# Designing a minibinder for CusR

The target is the bacterial transcriptional regulatory protein CusR.

Target sequence: MKILLVEDQKMASEYIAKGLRENDFVVDVAGNGIDGLHYLLTTDYDLAILDVMLPGIDGWKIIEMARQAGKQTPIMFLPRGMTWRTGFTASNWARKTI

Starting minibinder: MEFEDQLDNLYNQYKDKSKEKKLQAFKVYLILLYLSVGDYFDPKEFKKIKKQYKNDEITAKEAIEKIKELYKRVMKKLNQ

A model of the two together, with the target as the first chain:
């Protein structure tokens, strides 16, 4: 499963991408909304994960523009207001659960 | 949109996809929840839901409702 992650905060994007890659997902990271939209329009992803709080173009606008261009890629937002837990053993939890 | 409500939205985007693709999407949703809330999350509860869905004991809609109930309990603990 190929995933696009759009997240401007580098520590958060690296942490999330690591957790997903450790669970055998292929992850491309876009550091801003403009690059995220470009990747979404030019590559076929199975899922796009967007931060709600993106500088410049927001996640809702990215969805709108992607749909207008005929892209039907499933899209979800990151959890709001949650602190990402660095150093946590996410891969062990996921292996035990999934 | 609240993270709980995103599960319905995600299901609607996956409704015509295979069971395996739906399970992968559910897995991603739960990895994100786990990375954010961690120890408030009992992995055994999801493992049971996944087994029931894989074995055709519940529908995808029923699995979603069970995952939402799990999310609500986790968020209630966070607010205590």
């Amino acid at each position: 499963m190929k995933i696009l992650l759009v997240e401007d905060q580098k520590m958060a994007s690296e942490y999330i991408a690591k957790g997903l890659r450790e669970n055998d997902f292929v992850v491309d990271v876009a550091g801003n909304g403009i690059d995220g939209l470009h990747y979404l329009l030019t590559t076929d992803y199975d899922l796009a994960i967007l931060d709600v709080m993106l500088p410049g173009i927001d996640g809702w606008k990215i969805i709108e523009m992607a749909r207008q261009a005929g892209k039907q890629t499933p899209i979800m937002f990151l959890p709001r207001g949650m602190t990402w837990r660095t150093g946590f053993t996410a891969s062990n939890w996921a292996r035990k659960t999934i | 949109m609240e993270f709980e409500d995103q599960l319905d939205n995600l299901y609607n985007q996956y409704k015509d996809k295979s069971k395996e693709k739906k399970l992968q999407a559910f897995k991603v949703y739960l990895i994100l929840l786990y990375l954010s809330v961690g120890d408030y999350f009992d992995p055994k509860e999801f493992k049971k839901i996944k087994k029931q869905y894989k074995n055709d004991e519940i529908t995808a809609k029923e699995a979603i409702e069970k995952i939402k109930e799990l999310y609500k309990r986790v968020m209630k603990k966070l607010n205590q």

Nothing here rests on binding measurements; every structure and effect is a computed prediction.

## 1. D39N

How would you describe the predicted impact of D39N on binding? Negligible, most likely. In a binder loop, Asp39 forms a salt bridge with target Arg85 and rests against target Phe88. Neutral asparagine keeps neither contact, which suggests that both are dispensable. The starting sequence remains the working design.

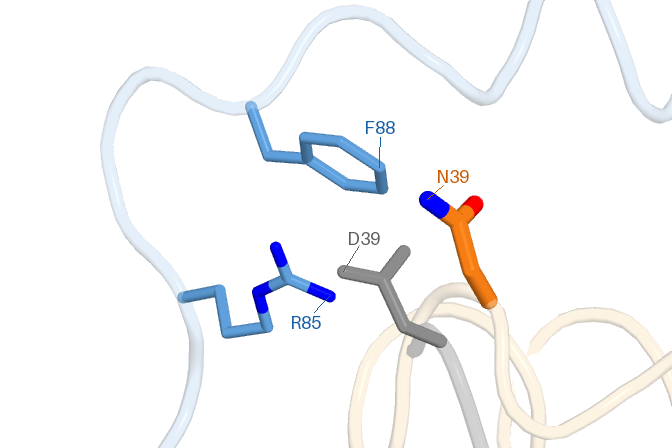
D39N near target Arg85 and Phe88, with the old side chain gray, the new one orange and target residues blue. Here and below, any dashes link polar atoms that lie close in one sampled model; the text counts only contacts that most of the models share.

## 2. E2D and L32F

Do E2D and L32F reduce predicted binding to the target? Yes, they reduce it. Neither acid at binder position 2 holds a contact. Leu32, in binder helix 2, sits among target Ile49, Met76 and Leu78; phenylalanine also reaches Ile16, Pro79 and Trp84. However, binder Gln13 loses its hydrogen bond to target Arg67. The ring may crowd this hydrophobic patch, though its effect is not isolated.

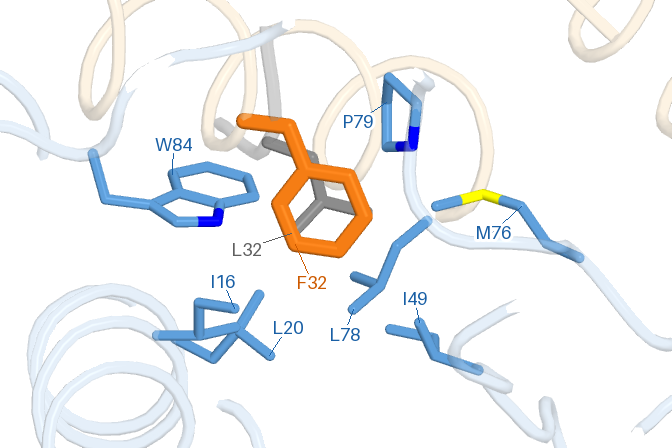
L32F among target Ile16, Ile49, Met76, Leu78, Pro79 and Trp84.

## 3. K27L and D39Y

In what direction, if any, would K27L and D39Y move predicted binding? It stays about where it is. Binder Lys27 lies along target Asn23, Phe25 and Ile98, while the shorter leucine retains only Phe25. Binder Tyr39 keeps target Phe88 but gives up the Arg85 salt bridge, which again looks optional.

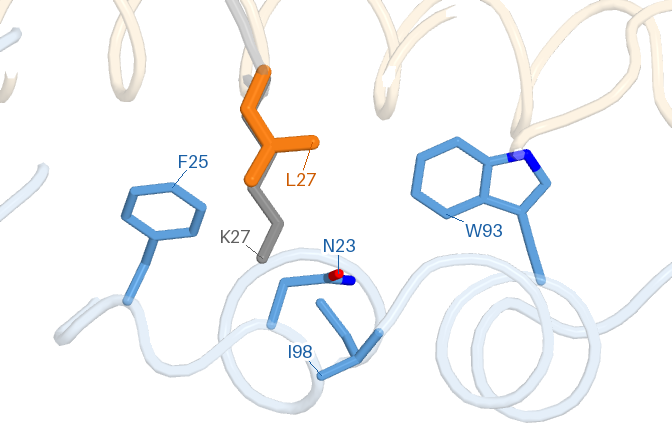
K27L beside target Asn23, Phe25, Trp93 and Ile98.

## 4. L30G

What consequence does L30G have for modelled binding? It becomes stronger. Leu30, in binder helix 2, only grazes target Trp93, and glycine only grazes target Ile98. Elsewhere, binder Asn9 gains target Trp60 and binder Val28 gains target Met1 and Met76, while binder Phe3 and Gln6 lose contacts. Glycine usually destabilizes helices, so the benefit may come from removing bulk and letting the partners settle differently. This mutant becomes the working design.

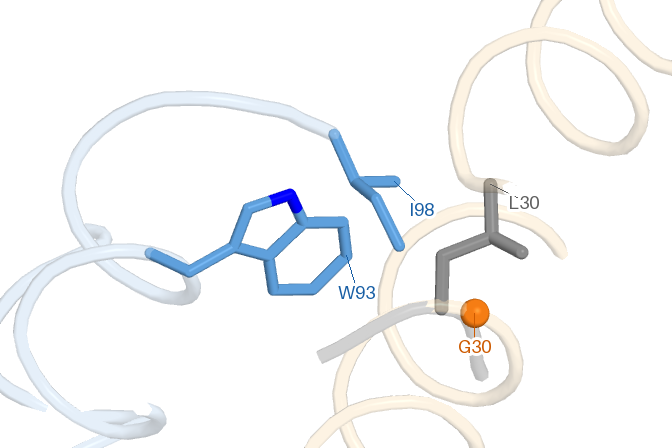
L30G near target Trp93 and Ile98.

## 5. K48E

How would you describe the expected impact of K48E on binding? Probably negligible. Neither lysine nor glutamate at this site in binder helix 3 engages the target, so the charge reversal has little to act on.

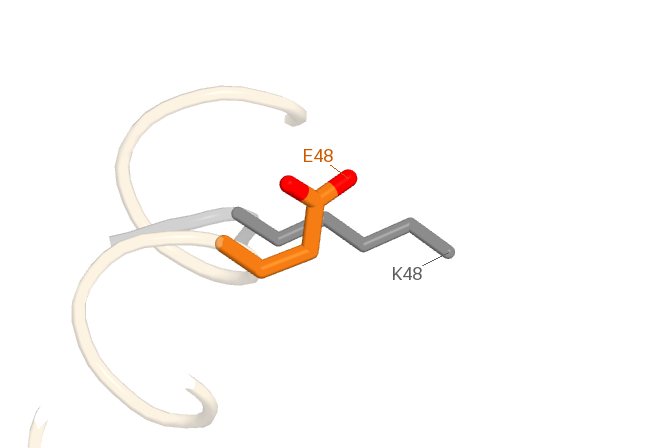
K48E, with no target residue close enough to be drawn.

## 6. P43Y

Does P43Y reduce computed binding? Yes, it does. Pro43, early in binder helix 3, nestles against target Thr97, whereas tyrosine finds no lasting partner. Binder Phe41 and Lys50 also lose hold of target Ile98. Compact, rigid proline probably helps seat this region against the end of the target chain.

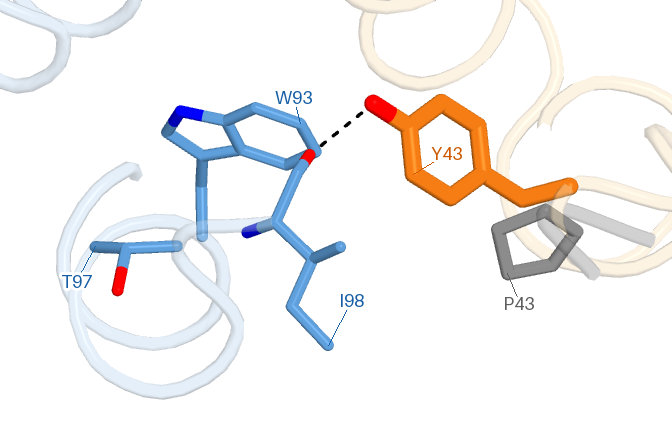
P43Y near target Trp93, Thr97 and Ile98.

## 7. V28Y and P43D

Which way, if any, would V28Y and P43D move predicted binding? Sharply downward. Binder Val28 fits among target Met1, Phe25, Leu47 and Met76. Tyrosine adds a hydrogen bond to the target's Asp46 backbone but loses Phe25 and Met76, while binder Asp43 trades target Thr97 for Lys96. The binder also changes position. An oversized ring, the missing proline or both could be responsible.

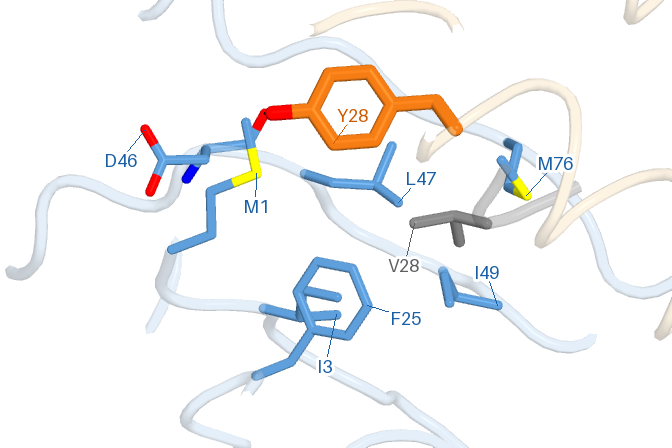
V28Y among target Met1, Phe25, Asp46, Leu47 and Met76.

## 8. K21F and F46Y

What consequence do K21F and F46Y have for predicted binding? It becomes weaker. Lys21, in binder helix 2, brushes target Asp46, whereas phenylalanine leans on target Met1 and Pro74. In binder helix 3, Phe46 meets target Ile98, but the more polar tyrosine loses that contact here. This mutant alone cannot apportion the blame.

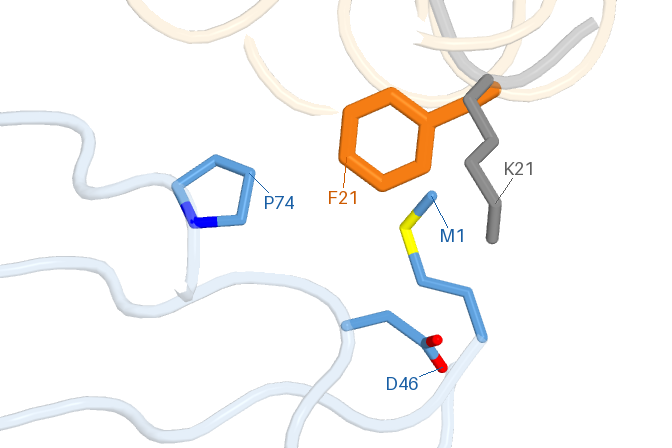
K21F near target Met1, Asp46 and Pro74.

## 9. A25L and S36A

How would you describe the modelled impact of A25L and S36A on binding? Negative, most likely. Ala25, in binder helix 2, skims target Met76, while leucine reaches target Leu47. Serine and alanine at binder position 36 both touch target Met82 and Trp84. Binder Val28 loses target Met1 and Met76, so crowding by the nearby leucine is plausible but unproven.

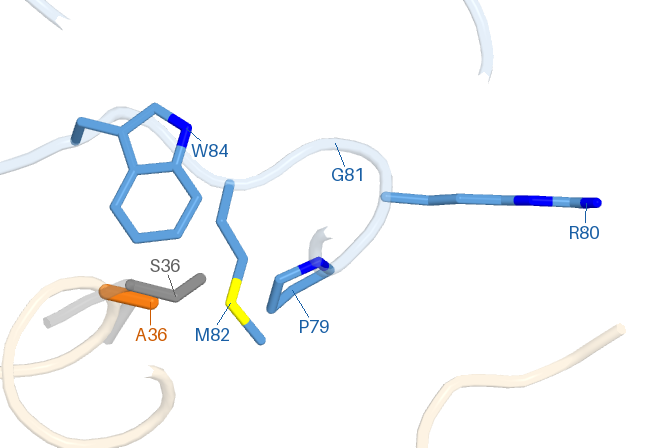
S36A beside target Pro79, Met82 and Trp84.

## 10. K21F

Does K21F by itself reduce predicted binding? Yes, it is enough. The binder's new ring touches target Met1, Asp46 and Pro74, but binder Tyr14 loses target Pro74 and binder Val28 loses target Met1. Phenylalanine may compete with these neighbors, and it cannot complement Asp46's negative charge as lysine can.

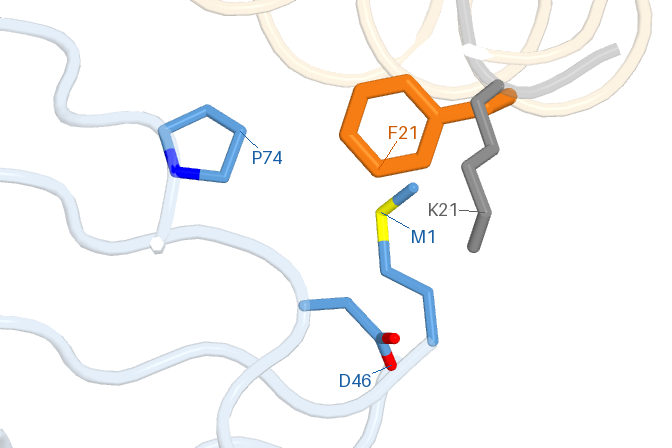
K21F beside target Met1, Asp46 and Pro74.

## 11. S36A and F46Y

In what direction, if any, would S36A and F46Y move computed binding? Neither way to speak of. Binder Ala36 keeps target Met82 but drops Trp84, and binder Tyr46 retains target Ile98 this time. Both substitutions seem tolerable, although opposing effects could cancel. The working design still carries only L30G.

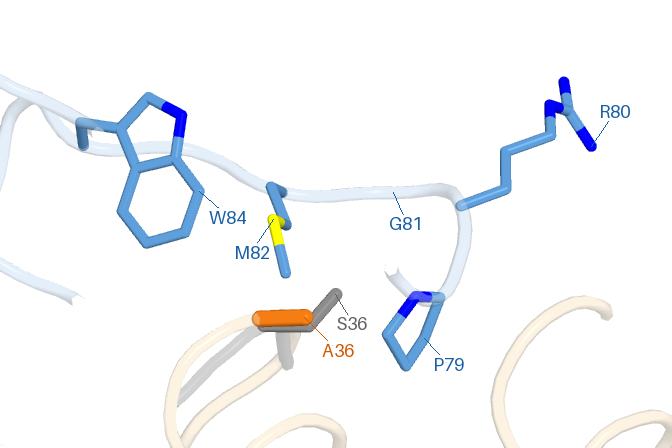
S36A near target Pro79, Met82 and Trp84.

## 12. Y29V

What consequence does Y29V have for expected binding? Essentially none. Tyr29, in binder helix 2, covers target Met76 and Pro79, and the shorter valine holds neither. Binder Phe3 picks up target Pro79 and binder Gln6 regains a hydrogen bond to the target's Phe77 backbone, perhaps compensating.

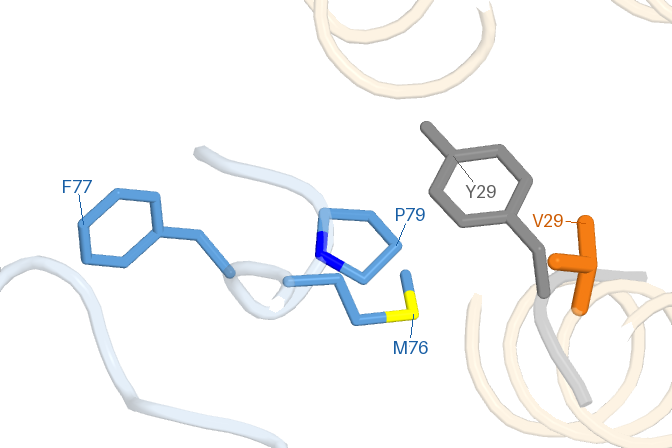
Y29V near target Met76, Phe77 and Pro79.

## 13. D8E and S36A

How would you describe the predicted impact of D8E and S36A on binding? Positive, most likely. Neither acid at position 8 of binder helix 1 engages the target. Binder Ala36 adds target Pro79 to serine's partners, Met82 and Trp84, while binder Phe3 and Gln6 recover their contacts with target Met76, Pro79 and Phe77.

Alanine suits a nonpolar patch, and both new residues favor helices. Since S36A brought no gain in its other pairings, neither substitution can take sole credit. Both join L30G in the working design.

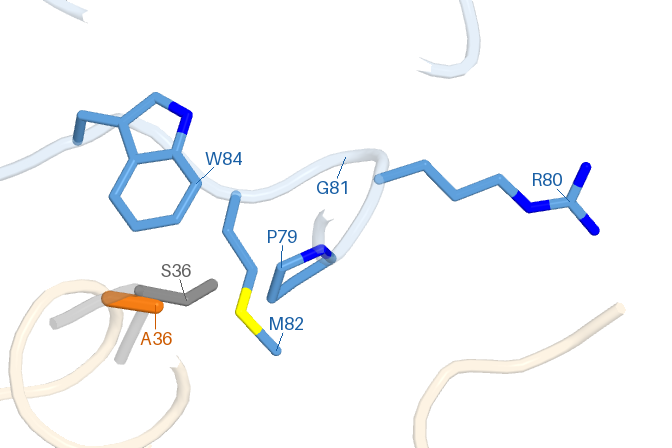
S36A against target Pro79, Met82 and Trp84.

## 14. F3Y and K50E

Do F3Y and K50E reduce modelled binding? Yes, they lower it. At binder position 3, tyrosine keeps phenylalanine's partners, target Met76 and Pro79, and adds Leu78. Binder Lys50 hydrogen-bonds to the backbone of target Ile98, whereas glutamate merely skims target Trp93. Losing that donor is a plausible cause, though a hydroxyl in a greasy patch could also be costly.

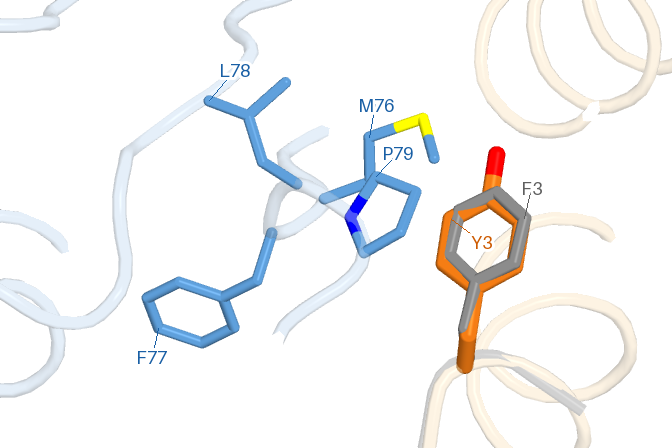
F3Y beside target Met76, Phe77, Leu78 and Pro79.

## 15. K21N and Y40W

Which way, if any, would K21N and Y40W move expected binding? Downward. In the working design, binder Lys21 now forms a salt bridge with target Asp46, which short, neutral asparagine cannot reproduce. In a binder loop, Tyr40 brushes target Arg85, and tryptophan loses even that. The decline fits a preference for lysine at 21, although Y40W may contribute.

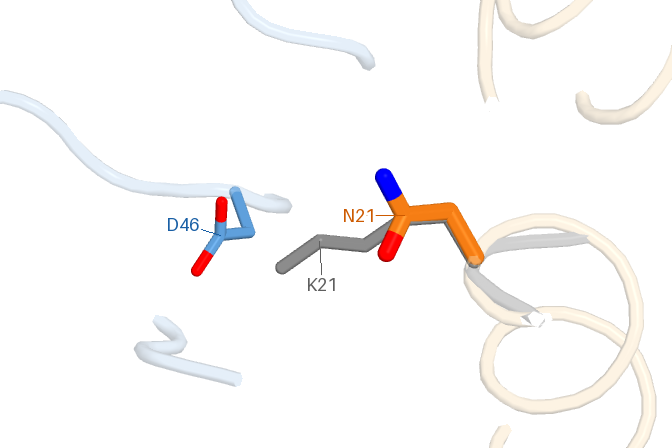
K21N near target Asp46.

## 16. F46W

What consequence does F46W have for predicted binding? It becomes much weaker. Binder Trp46 touches target Ile98 just as phenylalanine does, so the local contact does not explain the drop. Binder Phe3 and Gln6 lose their grip far away, hinting that the larger ring disturbs the overall fit.

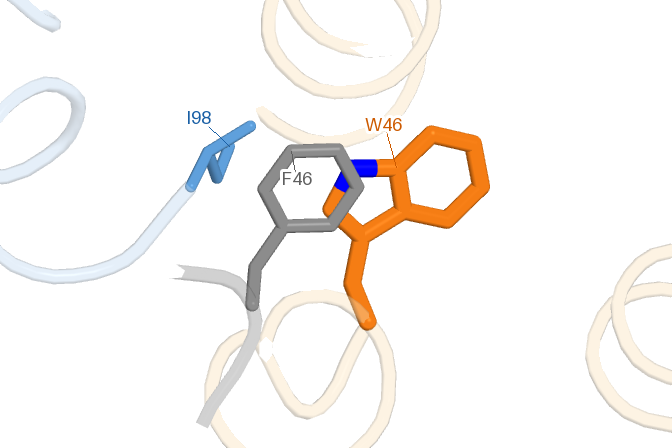
F46W beside target Ile98.

## 17. L10Q and A25G

How would you describe the computed impact of L10Q and A25G on binding? Strongly negative, most likely. Leu10, in binder helix 1, lies against target Leu47 and Met76; polar glutamine keeps only Met76. Alanine and glycine at binder position 25 make only glancing contact. Poorer hydrophobic packing and a floppier helix 2 could each play a part.

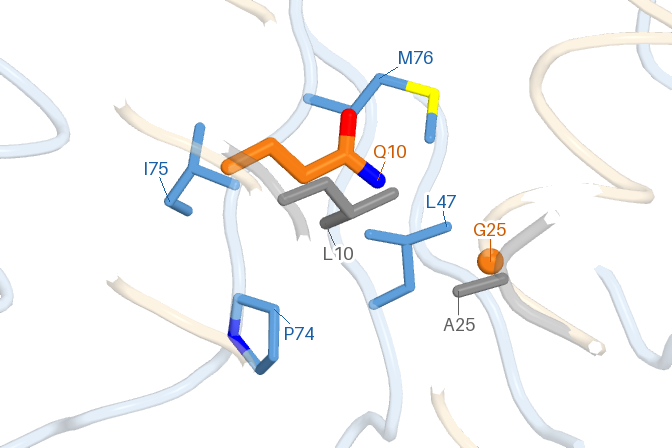
L10Q and A25G near target Leu47, Pro74, Ile75 and Met76.

## 18. Q13Y and L32Q

Do Q13Y and L32Q reduce predicted binding? Yes, greatly. Binder Gln13 hydrogen-bonds to target Arg67 and the Ile75 backbone, while tyrosine keeps only the contact with target Pro74. Binder Gln32 retains target Met76 but loses Ile49 and Leu78, and the binder sits differently. Each substitution appears mismatched, with a ring at a hydrogen-bonding site and an amide at an oily one.

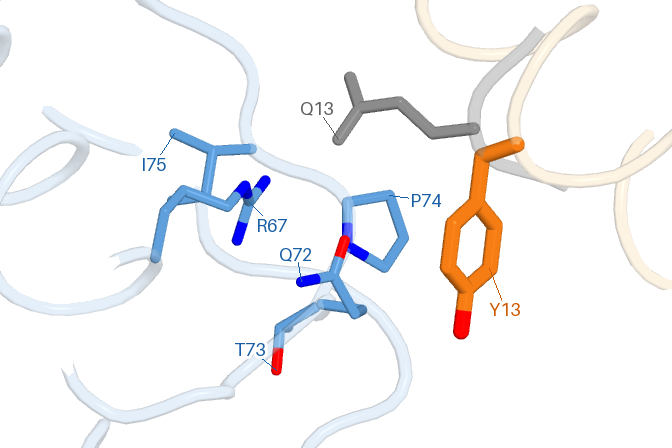
Q13Y near target Arg67, Pro74 and Ile75.

## 19. G30I

In what direction, if any, would G30I move modelled binding? Steeply downward. Binder Ile30 presses against target Ile98, which glycine only grazes, but binder Tyr34 and Phe41 lose that same partner. Branched isoleucine probably gets in their way. With both leucine and isoleucine faring worse than glycine, this position seems to need free space.

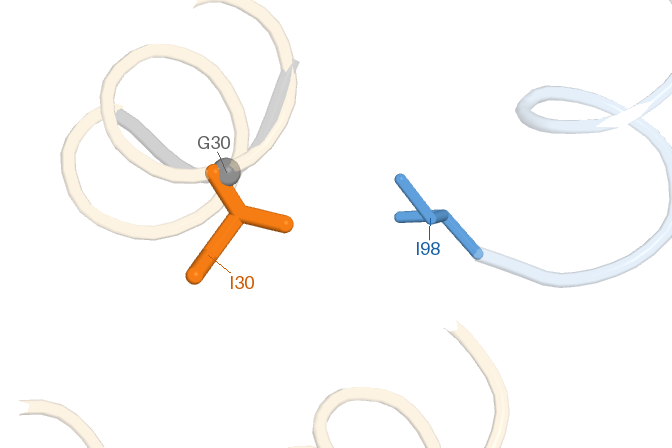
G30I beside target Ile98.

## What the predictions favor

The best design is mutant 13, carrying D8E, L30G and S36A. It is predicted to bind far better than the starting sequence, with a confidently modelled interface.

Final sequence: MEFEDQLENLYNQYKDKSKEKKLQAFKVYGILLYLAVGDYFDPKEFKKIKKQYKNDEITAKEAIEKIKELYKRVMKKLNQ

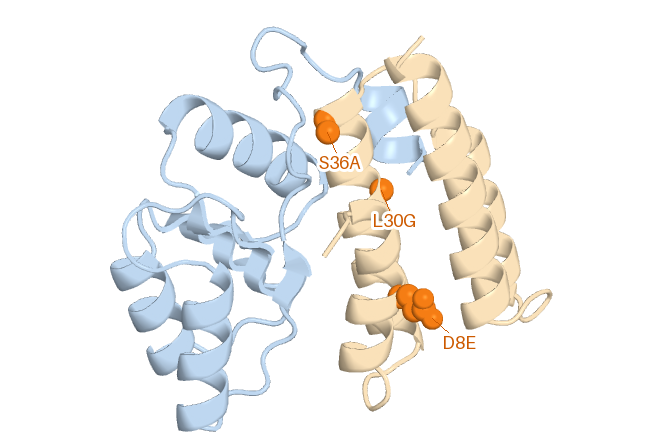
The final complex, with the target pale blue, the binder pale orange and side chains that differ from the start as orange spheres.

The predictions favor moderately sized hydrophobic residues at the center: binder Leu10, Val28 and Leu32 over target Phe25, Leu47, Ile49, Met76 and Leu78. Around them, they favor binder Gln13 hydrogen-bonding to target Arg67 and Ile75, and binder Lys21 facing target Asp46. Alanine at binder position 36 suits target Pro79, Met82 and Trp84, though its benefit appears only alongside Glu8.

Near target Thr97 and Ile98, the preferred binder has glycine at 30, proline at 43, a ring no larger than phenylalanine or tyrosine at 46, and probably lysine at 50. Binder positions 29, 39 and 48 look tolerant.

The clearest things to avoid in the binder are bulk at 30, tryptophan at 46, phenylalanine at 21 and tyrosine at 43. Paired substitutions also caution against large rings or polar side chains at the hydrophobic center, where a close fit appears to matter more than extra contacts.